# Shaping a Helical Minibinder to an Acidic Site on a Knr4/Smi1-like Protein

A surface rich in carboxylates poses a difficult chemical problem: its polar groups are well served by water, and a binder must compensate for any that it buries. The site considered here, on a Knr4/Smi1-like domain-containing protein from Pseudomonas, mixes acidic loops with aromatic side chains. An 88-residue minibinder is varied against it, each swap being made on the running best. All structures and binding outcomes described here are computed, not measured.

Target sequence: MNFFIKIENRQNFTYPKEFINTISTTPPIDIEPWWFIVFEEGDVNSWYDTLKKLYPKRELIPFAKFNANDDIACFDGDDNSGNPKVLIIHAYASEGWEHHGSYNNFSEWLTKAIKTHQEWEEEE

Starting binder sequence: MSPEEREVHRYWKAILRRRQARLNEVHRKHGYELTPRSLALHQAYHPVIDPYEGAYREYREQGNFAMALRYLDLIAALDNAHFDALLA

Backbone model:
């Protein structure tokens, strides 16, 4: 399994260390309804290619998806800080539905994903 | 959380889990490649499903669980048609 996107301009983009640590942990953290793309059937490069077709002017590095409702968490591939912004992109969206929010970095997204999972798992 | 609120939570979880299962079935049969046909199906689906989910969330947040459930029924029906078409 390849954890990393292979793209021509990747040399300026660095995956944040906390992301690498998170996906390398055994057993992997359960954040349903979010799923890290590396743990699903298919591969990260397929989603990268799809997003490039849909949004060719952006450099979107997909890493997680929300339970097949086509919200994709992506690193901003133009952010070279080593702690890139996270963008929530609605794949296949019609005009006006493309962007569902952003986070300053992976840690902020992960904190929200964990909270969403906890709320989702609470007995109701 | 009230019994109505619990029913809404369980239904939405079931919808999302079913979507993932149906998508996995599509991928097993047709692979992961985005074809002109599958792109057209996704492009027909999202202009309807996106507002339905928006309405579902709005009613749920308002505590109007009767209307939230109505929209979950609509979402489930649209999902069945969409994934049947993708799977064909």
């Amino acid at each position: 399994m390849n954890f990393f996107i292979k793209i021509e301009n990747r040399q300026n983009f660095t995956y944040p260390k906390e992301f690498i640590n998170t996906i390398s942990t055994t057993p992997p953290i359960d954040i349903e309804p979010w799923w890290f793309i590396v743990f699903e059937e298919g591969d990260v490069n397929s989603w990268y290619d799809t997003l490039k077709k849909l949004y060719p002017k952006r450099e979107l590095i997909p890493f997680a998806k929300f339970n097949a409702n086509d919200d994709i968490a992506c690193f901003d591939g133009d952010d070279n800080s080593g702690n890139p912004k996270v963008l929530i992109i609605h794949a296949y969206a019609s005009e006006g539905w493309e962007h569902h929010g952003s986070y300053n970095n992976f840690s902020e997204w992960l904190t929200k994903a964990i909270k969403t999972h906890q709320e989702w798992e609470e007995e109701e | 959380m009230s019994p109505e609120e619990r029913e809404v939570h369980r239904y939405w979880k079931a919808i999302l889990r079913r979507r993932q299962a149906r998508l996995n079935e599509v991928h097993r049969k047709h692979g992961y490649e985005l074809t002109p046909r599958s792109l057209a199906l996704h492009q027909a689906y999202h202009p309807v499903i996106d507002p339905y989910e928006g309405a579902y969330r709005e009613y749920r947040e308002q505590g109007n669980f009767a209307m939230a459930l109505r929209y979950l029924d609509l979402i489930a029906a649209l999902d069945n048609a969409h994934f049947d078409a993708l799977l064909a």

Target residues are always identified as such; all others belong to the binder.

## 1. L16S

In the starting design, L16 on the first helix rests against target W120. The swap to serine is predicted to outperform that design, and it is carried forward. S16 still touches the tryptophan, while D50 gains a hydrogen bond to the backbone of target S94. A smaller side chain may let the binder settle more comfortably.

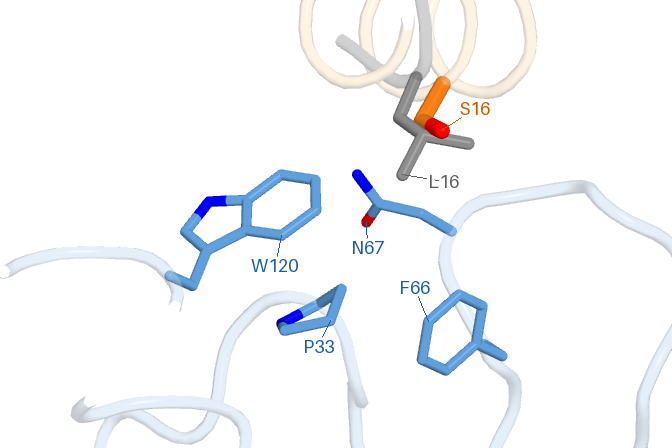
L16S beside target F66, N67 and W120, with the old side chain in gray, the new one in orange and target residues in blue. Throughout, dashed lines are the polar contacts of just the one model drawn; the text follows the consensus of the predictions, so the two can differ.

## 2. I15V

I15, also on the first helix, has no lasting contact with the target. I15V is expected to leave binding about as tight as before, and isoleucine stays. Valine is equally uninvolved, so the missing methylene group presumably matters little.

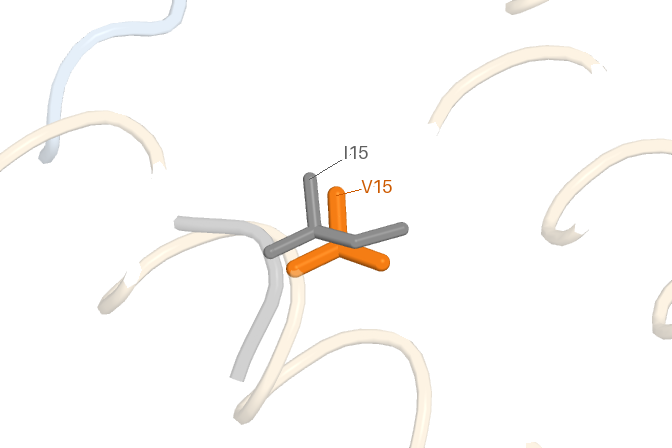
I15V, with no target residue near enough to be drawn.

## 3. K13Y

K13 on the first helix lies against target W120, hydrogen-bonds to its backbone and forms a salt bridge with target E124. The variant bearing K13Y underperforms the running best in the prediction. Tyrosine touches target W120 and E123, and R17 also reaches the tryptophan, but both polar links of the lysine disappear. The added surface contact apparently cannot replace them.

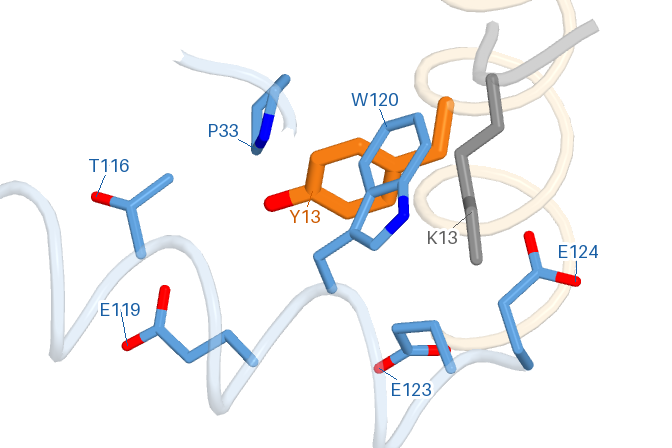
K13Y among target E119, W120, E123 and E124.

## 4. H9K

The swap H9K replaces a first-helix histidine that touches target W120 and E123. Its computed standing matches the running best, which is retained. Lysine keeps only the contact with target E123, whose backbone gains a hydrogen bond from R10. The loss and the gain may roughly cancel.

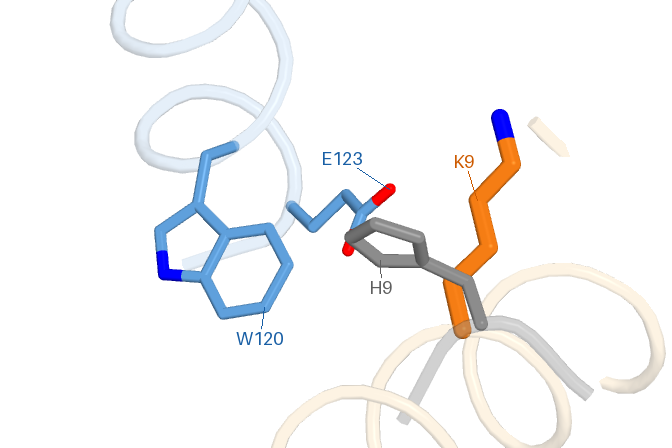
H9K with target W120 and E123.

## 5. H42W

On the second helix, H42 leans on target Y92. H42W is predicted to leave the binder holding the target less tightly. Tryptophan touches target D70 and Y92, and L34 reaches target L54, but P47 and D50 lose their contacts with target S94. The larger ring plausibly displaces the helix, disturbing interactions farther along it.

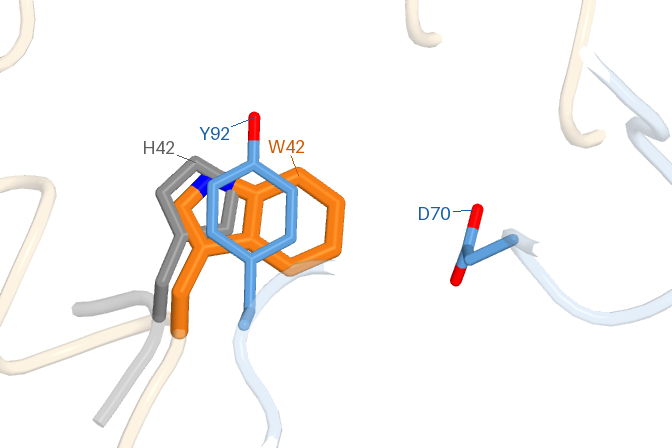
H42W next to target D70 and Y92.

## 6. H46G

One turn along, H46 sits against target D70 and Y92 and hydrogen-bonds to the aspartate. The binder bearing H46G is modelled as falling behind the running best. Glycine makes no persistent contact, P47 leaves target S94, and D50 loses its hydrogen bonds to target H90 and the target S94 backbone. A new bond from S16 to the target A68 backbone seems insufficient compensation, and glycine may also loosen the helix.

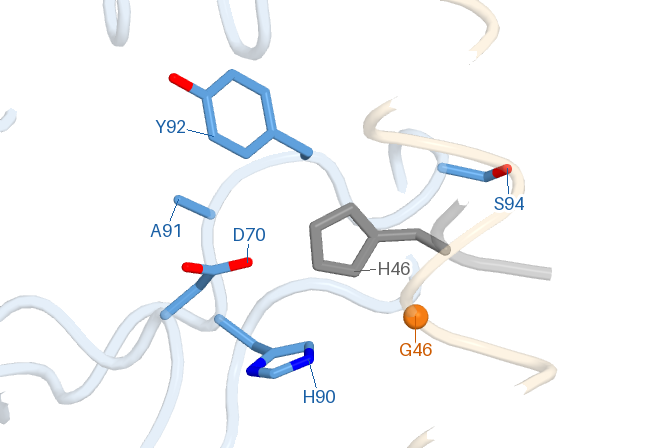
H46G facing target D70, H90, Y92 and S94.

## 7. D50A

D50 on the second helix hydrogen-bonds to target H90 and to both the side chain and backbone of target S94, and it touches target W97. With D50A, the predicted standing is below the running best. No reliable bound arrangement emerges, so the contacts of alanine cannot be described. The carboxylate probably helps to position this helix through bonds that a methyl group cannot form.

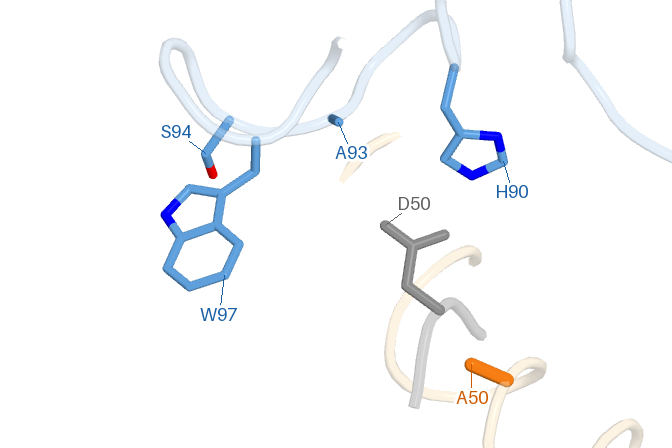
D50A with target H90, A93, S94 and W97.

## 8. Q43E

Q43 lies on the second helix without consistently touching the target. Q43E is expected to weaken binding relative to the running best. Glutamate finds no partner either, so the contacts do not explain the result. Longer-range repulsion from the acidic target is one possibility.

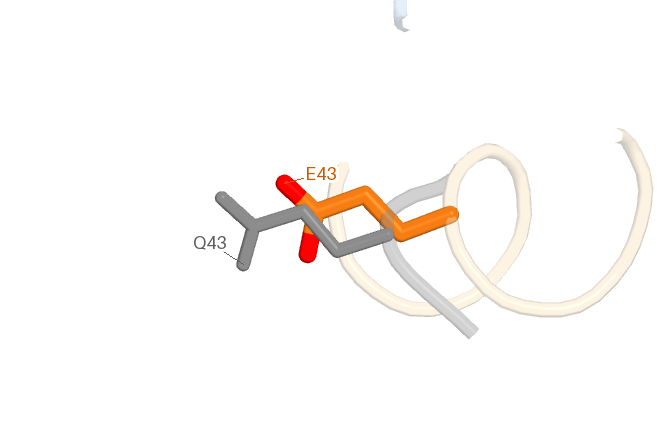
Q43E, with no target residue within drawing distance.

## 9. S16K

The serine adopted at position 16 of the first helix touches target W120. The variant carrying S16K is computed to underperform the running best. Lysine preserves that contact, but P47 and D50 both disengage from target S94. Since leucine and lysine each fare worse than serine despite their different polarity, size seems the likeliest constraint.

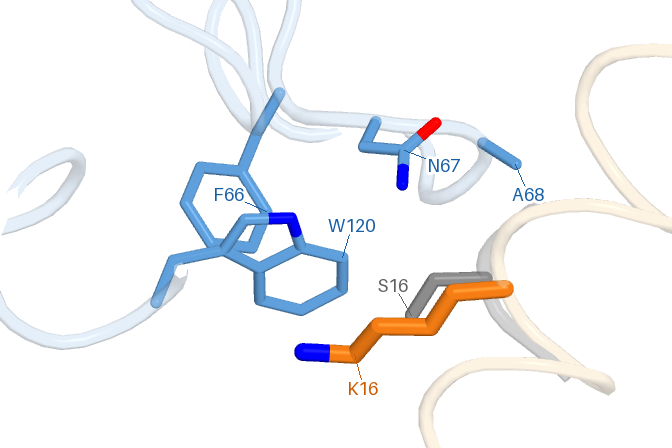
S16K near target F66, N67, A68 and W120.

## 10. L23M

L23M alters a first-helix leucine that only grazes target K65. The prediction places it level with the running best, and it is not adopted. Methionine brushes target A68 instead, while D50 adds contact with target H90. Such a marginal position appears to accept either hydrophobic side chain.

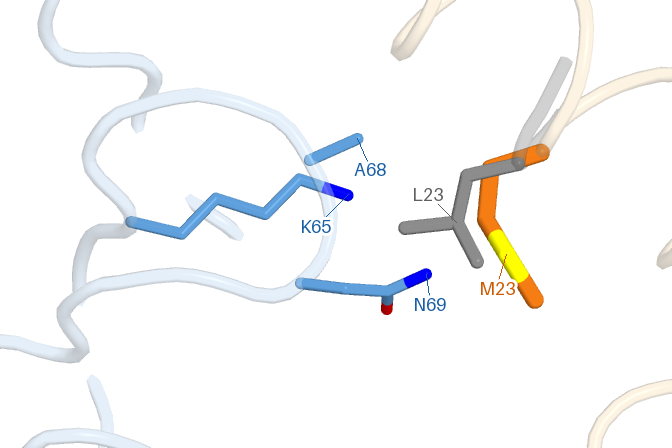
L23M alongside target K65, A68 and N69.

## 11. D50Y

In the running best, D50 still ties the second helix to target H90 and S94 and touches target W97. D50Y leaves the modelled binding weaker. Tyrosine rests against target H90 with none of the original hydrogen bonds, and P47 loses target S94. Together with the alanine variant, this suggests that the position needs a compact hydrogen-bond acceptor, for which bulk is no substitute.

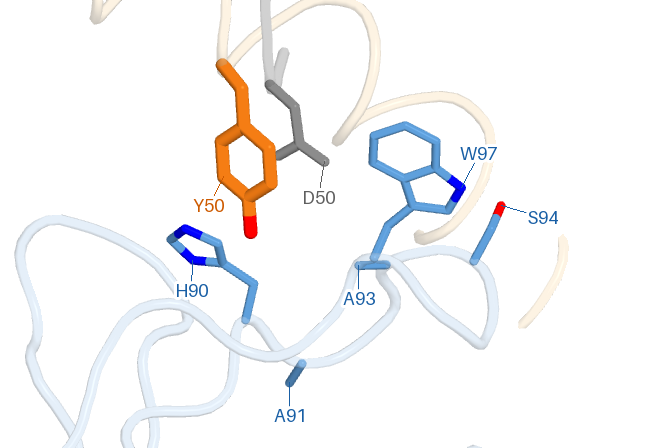
D50Y among target H90, A91, S94 and W97.

## 12. Y32R

Y32, in the loop between the first two helices, hydrogen-bonds to the backbone of target E41 and G42 and touches both, along with target S46. The binder bearing Y32R is predicted to perform like the running best, so tyrosine stays. Arginine forms a salt bridge with target D43, while H9 loses contact with target E123. One polar attachment seems to be exchanged for another of similar value.

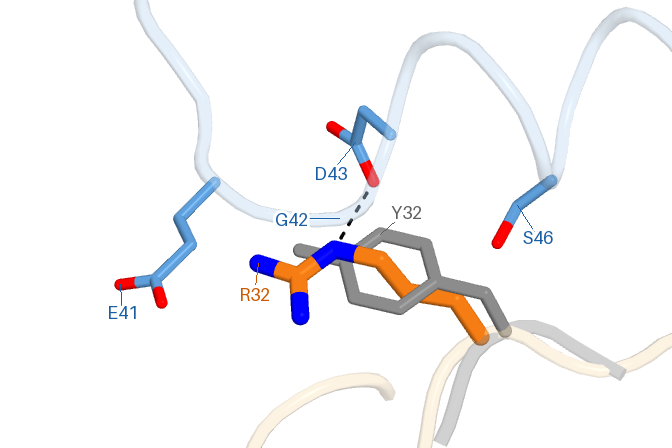
Y32R beside target E41, G42, D43 and S46.

## 13. R19F

R19F replaces a first-helix arginine whose only partner is target A68. Its computed standing is far above the running best, and the swap is carried forward with L16S. Phenylalanine covers target A68 and N69. Elsewhere, R17 meets target W120, L34 meets target L54 and D50 adds contact with target H90, although P47 and D50 let go of target S94.

Arginine forms no salt bridge here, so it may pay for partial burial without reward, whereas a flat, nonpolar ring sheds water readily. The links to target S94 are evidently dispensable in this setting.

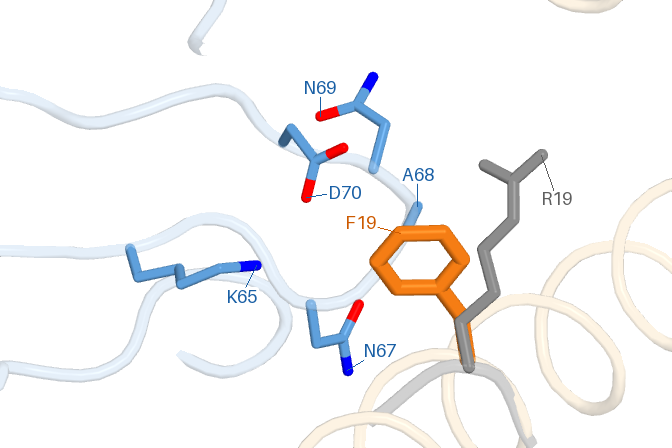
R19F with target N67, A68, N69 and D70.

## 14. F19N

F19 now extends from the first helix over target A68 and N69. F19N is predicted to loosen binding. Asparagine scarcely reaches target A68, and the links from H9 to the target W120 backbone, S16 to target A68 and R28 to target E41 are lost. W12, S16 and Q20 find new partners in target F66, N67 and K65, respectively. With both arginine and asparagine trailing phenylalanine, the benefit probably comes from the broad nonpolar face more than from removing a charge.

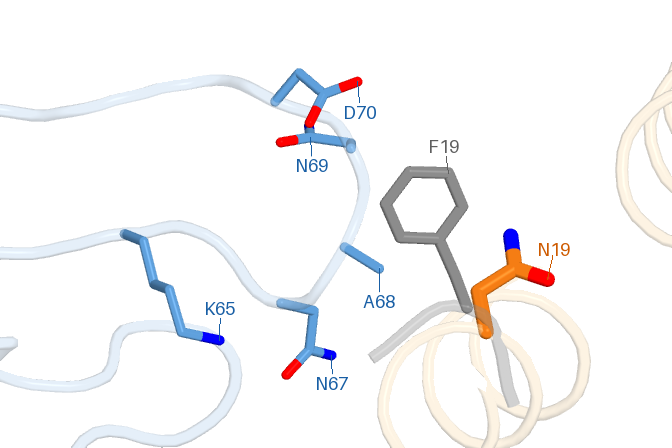
F19N opposite target K65, N67, A68 and N69.

## 15. R10H

R10 on the first helix has no regular target partner. The variant carrying R10H performs like the running best in the prediction and is set aside. Histidine skims target E123, and H27 gains contact with target W47. Position 10 seems too peripheral for this exchange to matter.

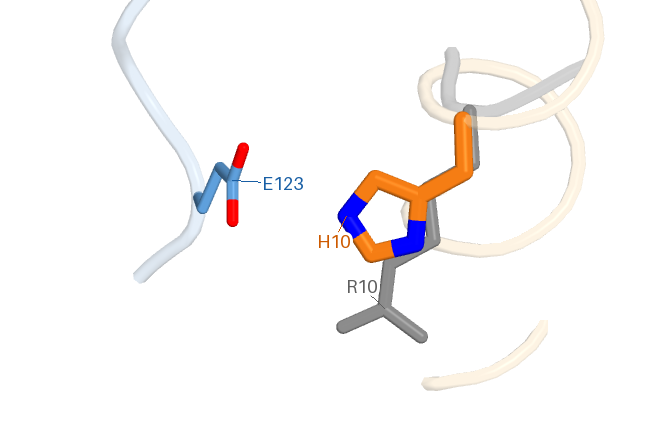
R10H near target E123.

## 16. I49V

I49V shortens a second-helix side chain that makes no sustained contact with the target. It is computed to outperform the running best and joins the retained swaps. Valine also stays clear of the target, but Q20 gains a backbone-to-backbone hydrogen bond with target N67 and H27 meets target W47, while Y32 loses its bond to the target E41 backbone. The effect is presumably indirect, perhaps through altered packing within the binder.

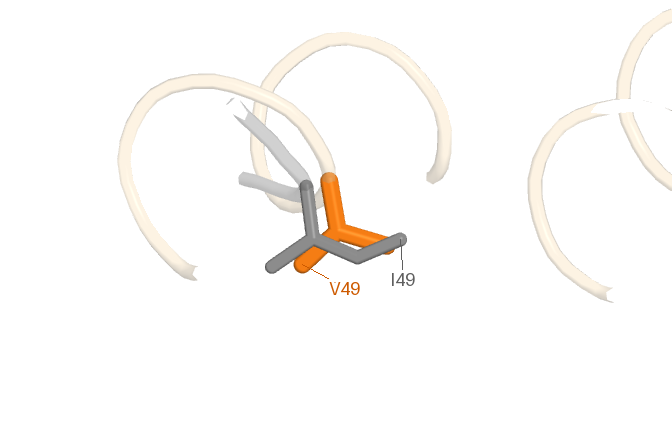
I49V, with no target residue close enough to appear.

## 17. E53W

E53 on the second helix hydrogen-bonds to target N69. E53W is expected to leave binding about as tight, so glutamate remains. Tryptophan gives up that bond and only glances off target A68. W12 shifts from target A68 to target W120, and Y32 loses some contact with target D43. The glutamate's bond may be worth little, or the rearrangement may offset its loss.

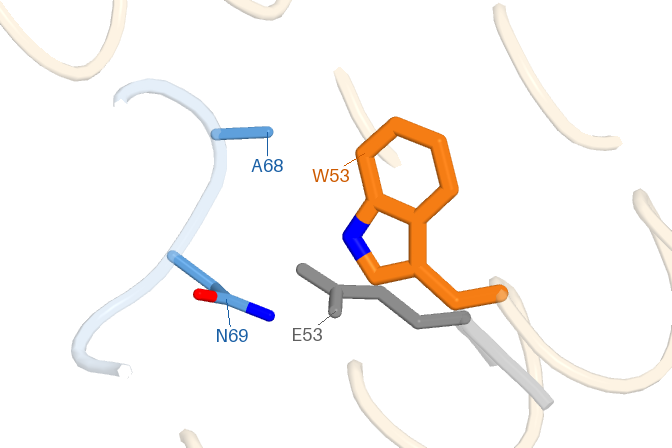
E53W beside target A68 and N69.

## The resulting design and the preferences of the site

The best design overall is L16S+R19F+I49V, which is predicted to be far better than the start and has a confidently modelled interface.

Final binder sequence: MSPEEREVHRYWKAISRRFQARLNEVHRKHGYELTPRSLALHQAYHPVVDPYEGAYREYREQGNFAMALRYLDLIAALDNAHFDALLA

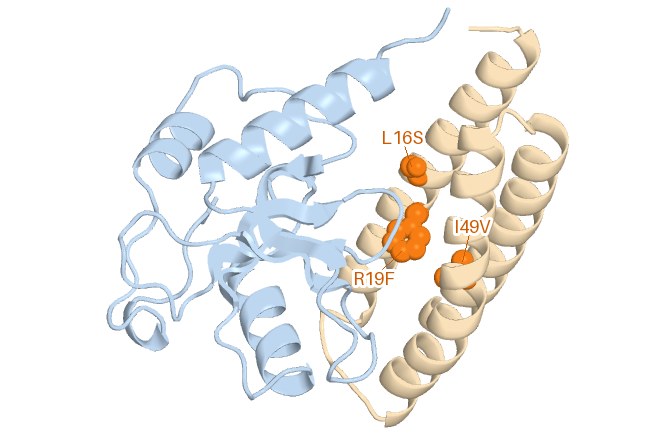
The whole final complex, with the target in pale blue, the binder in pale orange and the side chains of L16S+R19F+I49V as orange spheres.

On the first helix, the predictions favor a nonpolar aromatic ring at position 19, lying over target A68, N69 and D70. Beside target W120, they favor a small residue such as serine at 16 and a lysine at 13 that can bond to the backbone. Salt bridges from R17 to target E32 and from R28 to target E41 complement the site's charge, although no variant tests them directly.

On the second helix, they favor polar side chains of modest size: H42 against target Y92, H46 bonded to target D70 and H90, and D50 bonded to target H90. Valine is preferred to isoleucine at 49 despite making no direct contact. Loop position 32 accepts tyrosine or arginine, and positions 9, 10, 15, 23 and 53 tolerate the swaps examined.

The predictions argue against large side chains at 16 and 42, tyrosine at 13, arginine or asparagine at 19, a negative charge at 43, and loss of the histidine at 46 or the aspartate at 50. For all its acidity, the site appears to reward positive charge only where a suitable partner is within reach.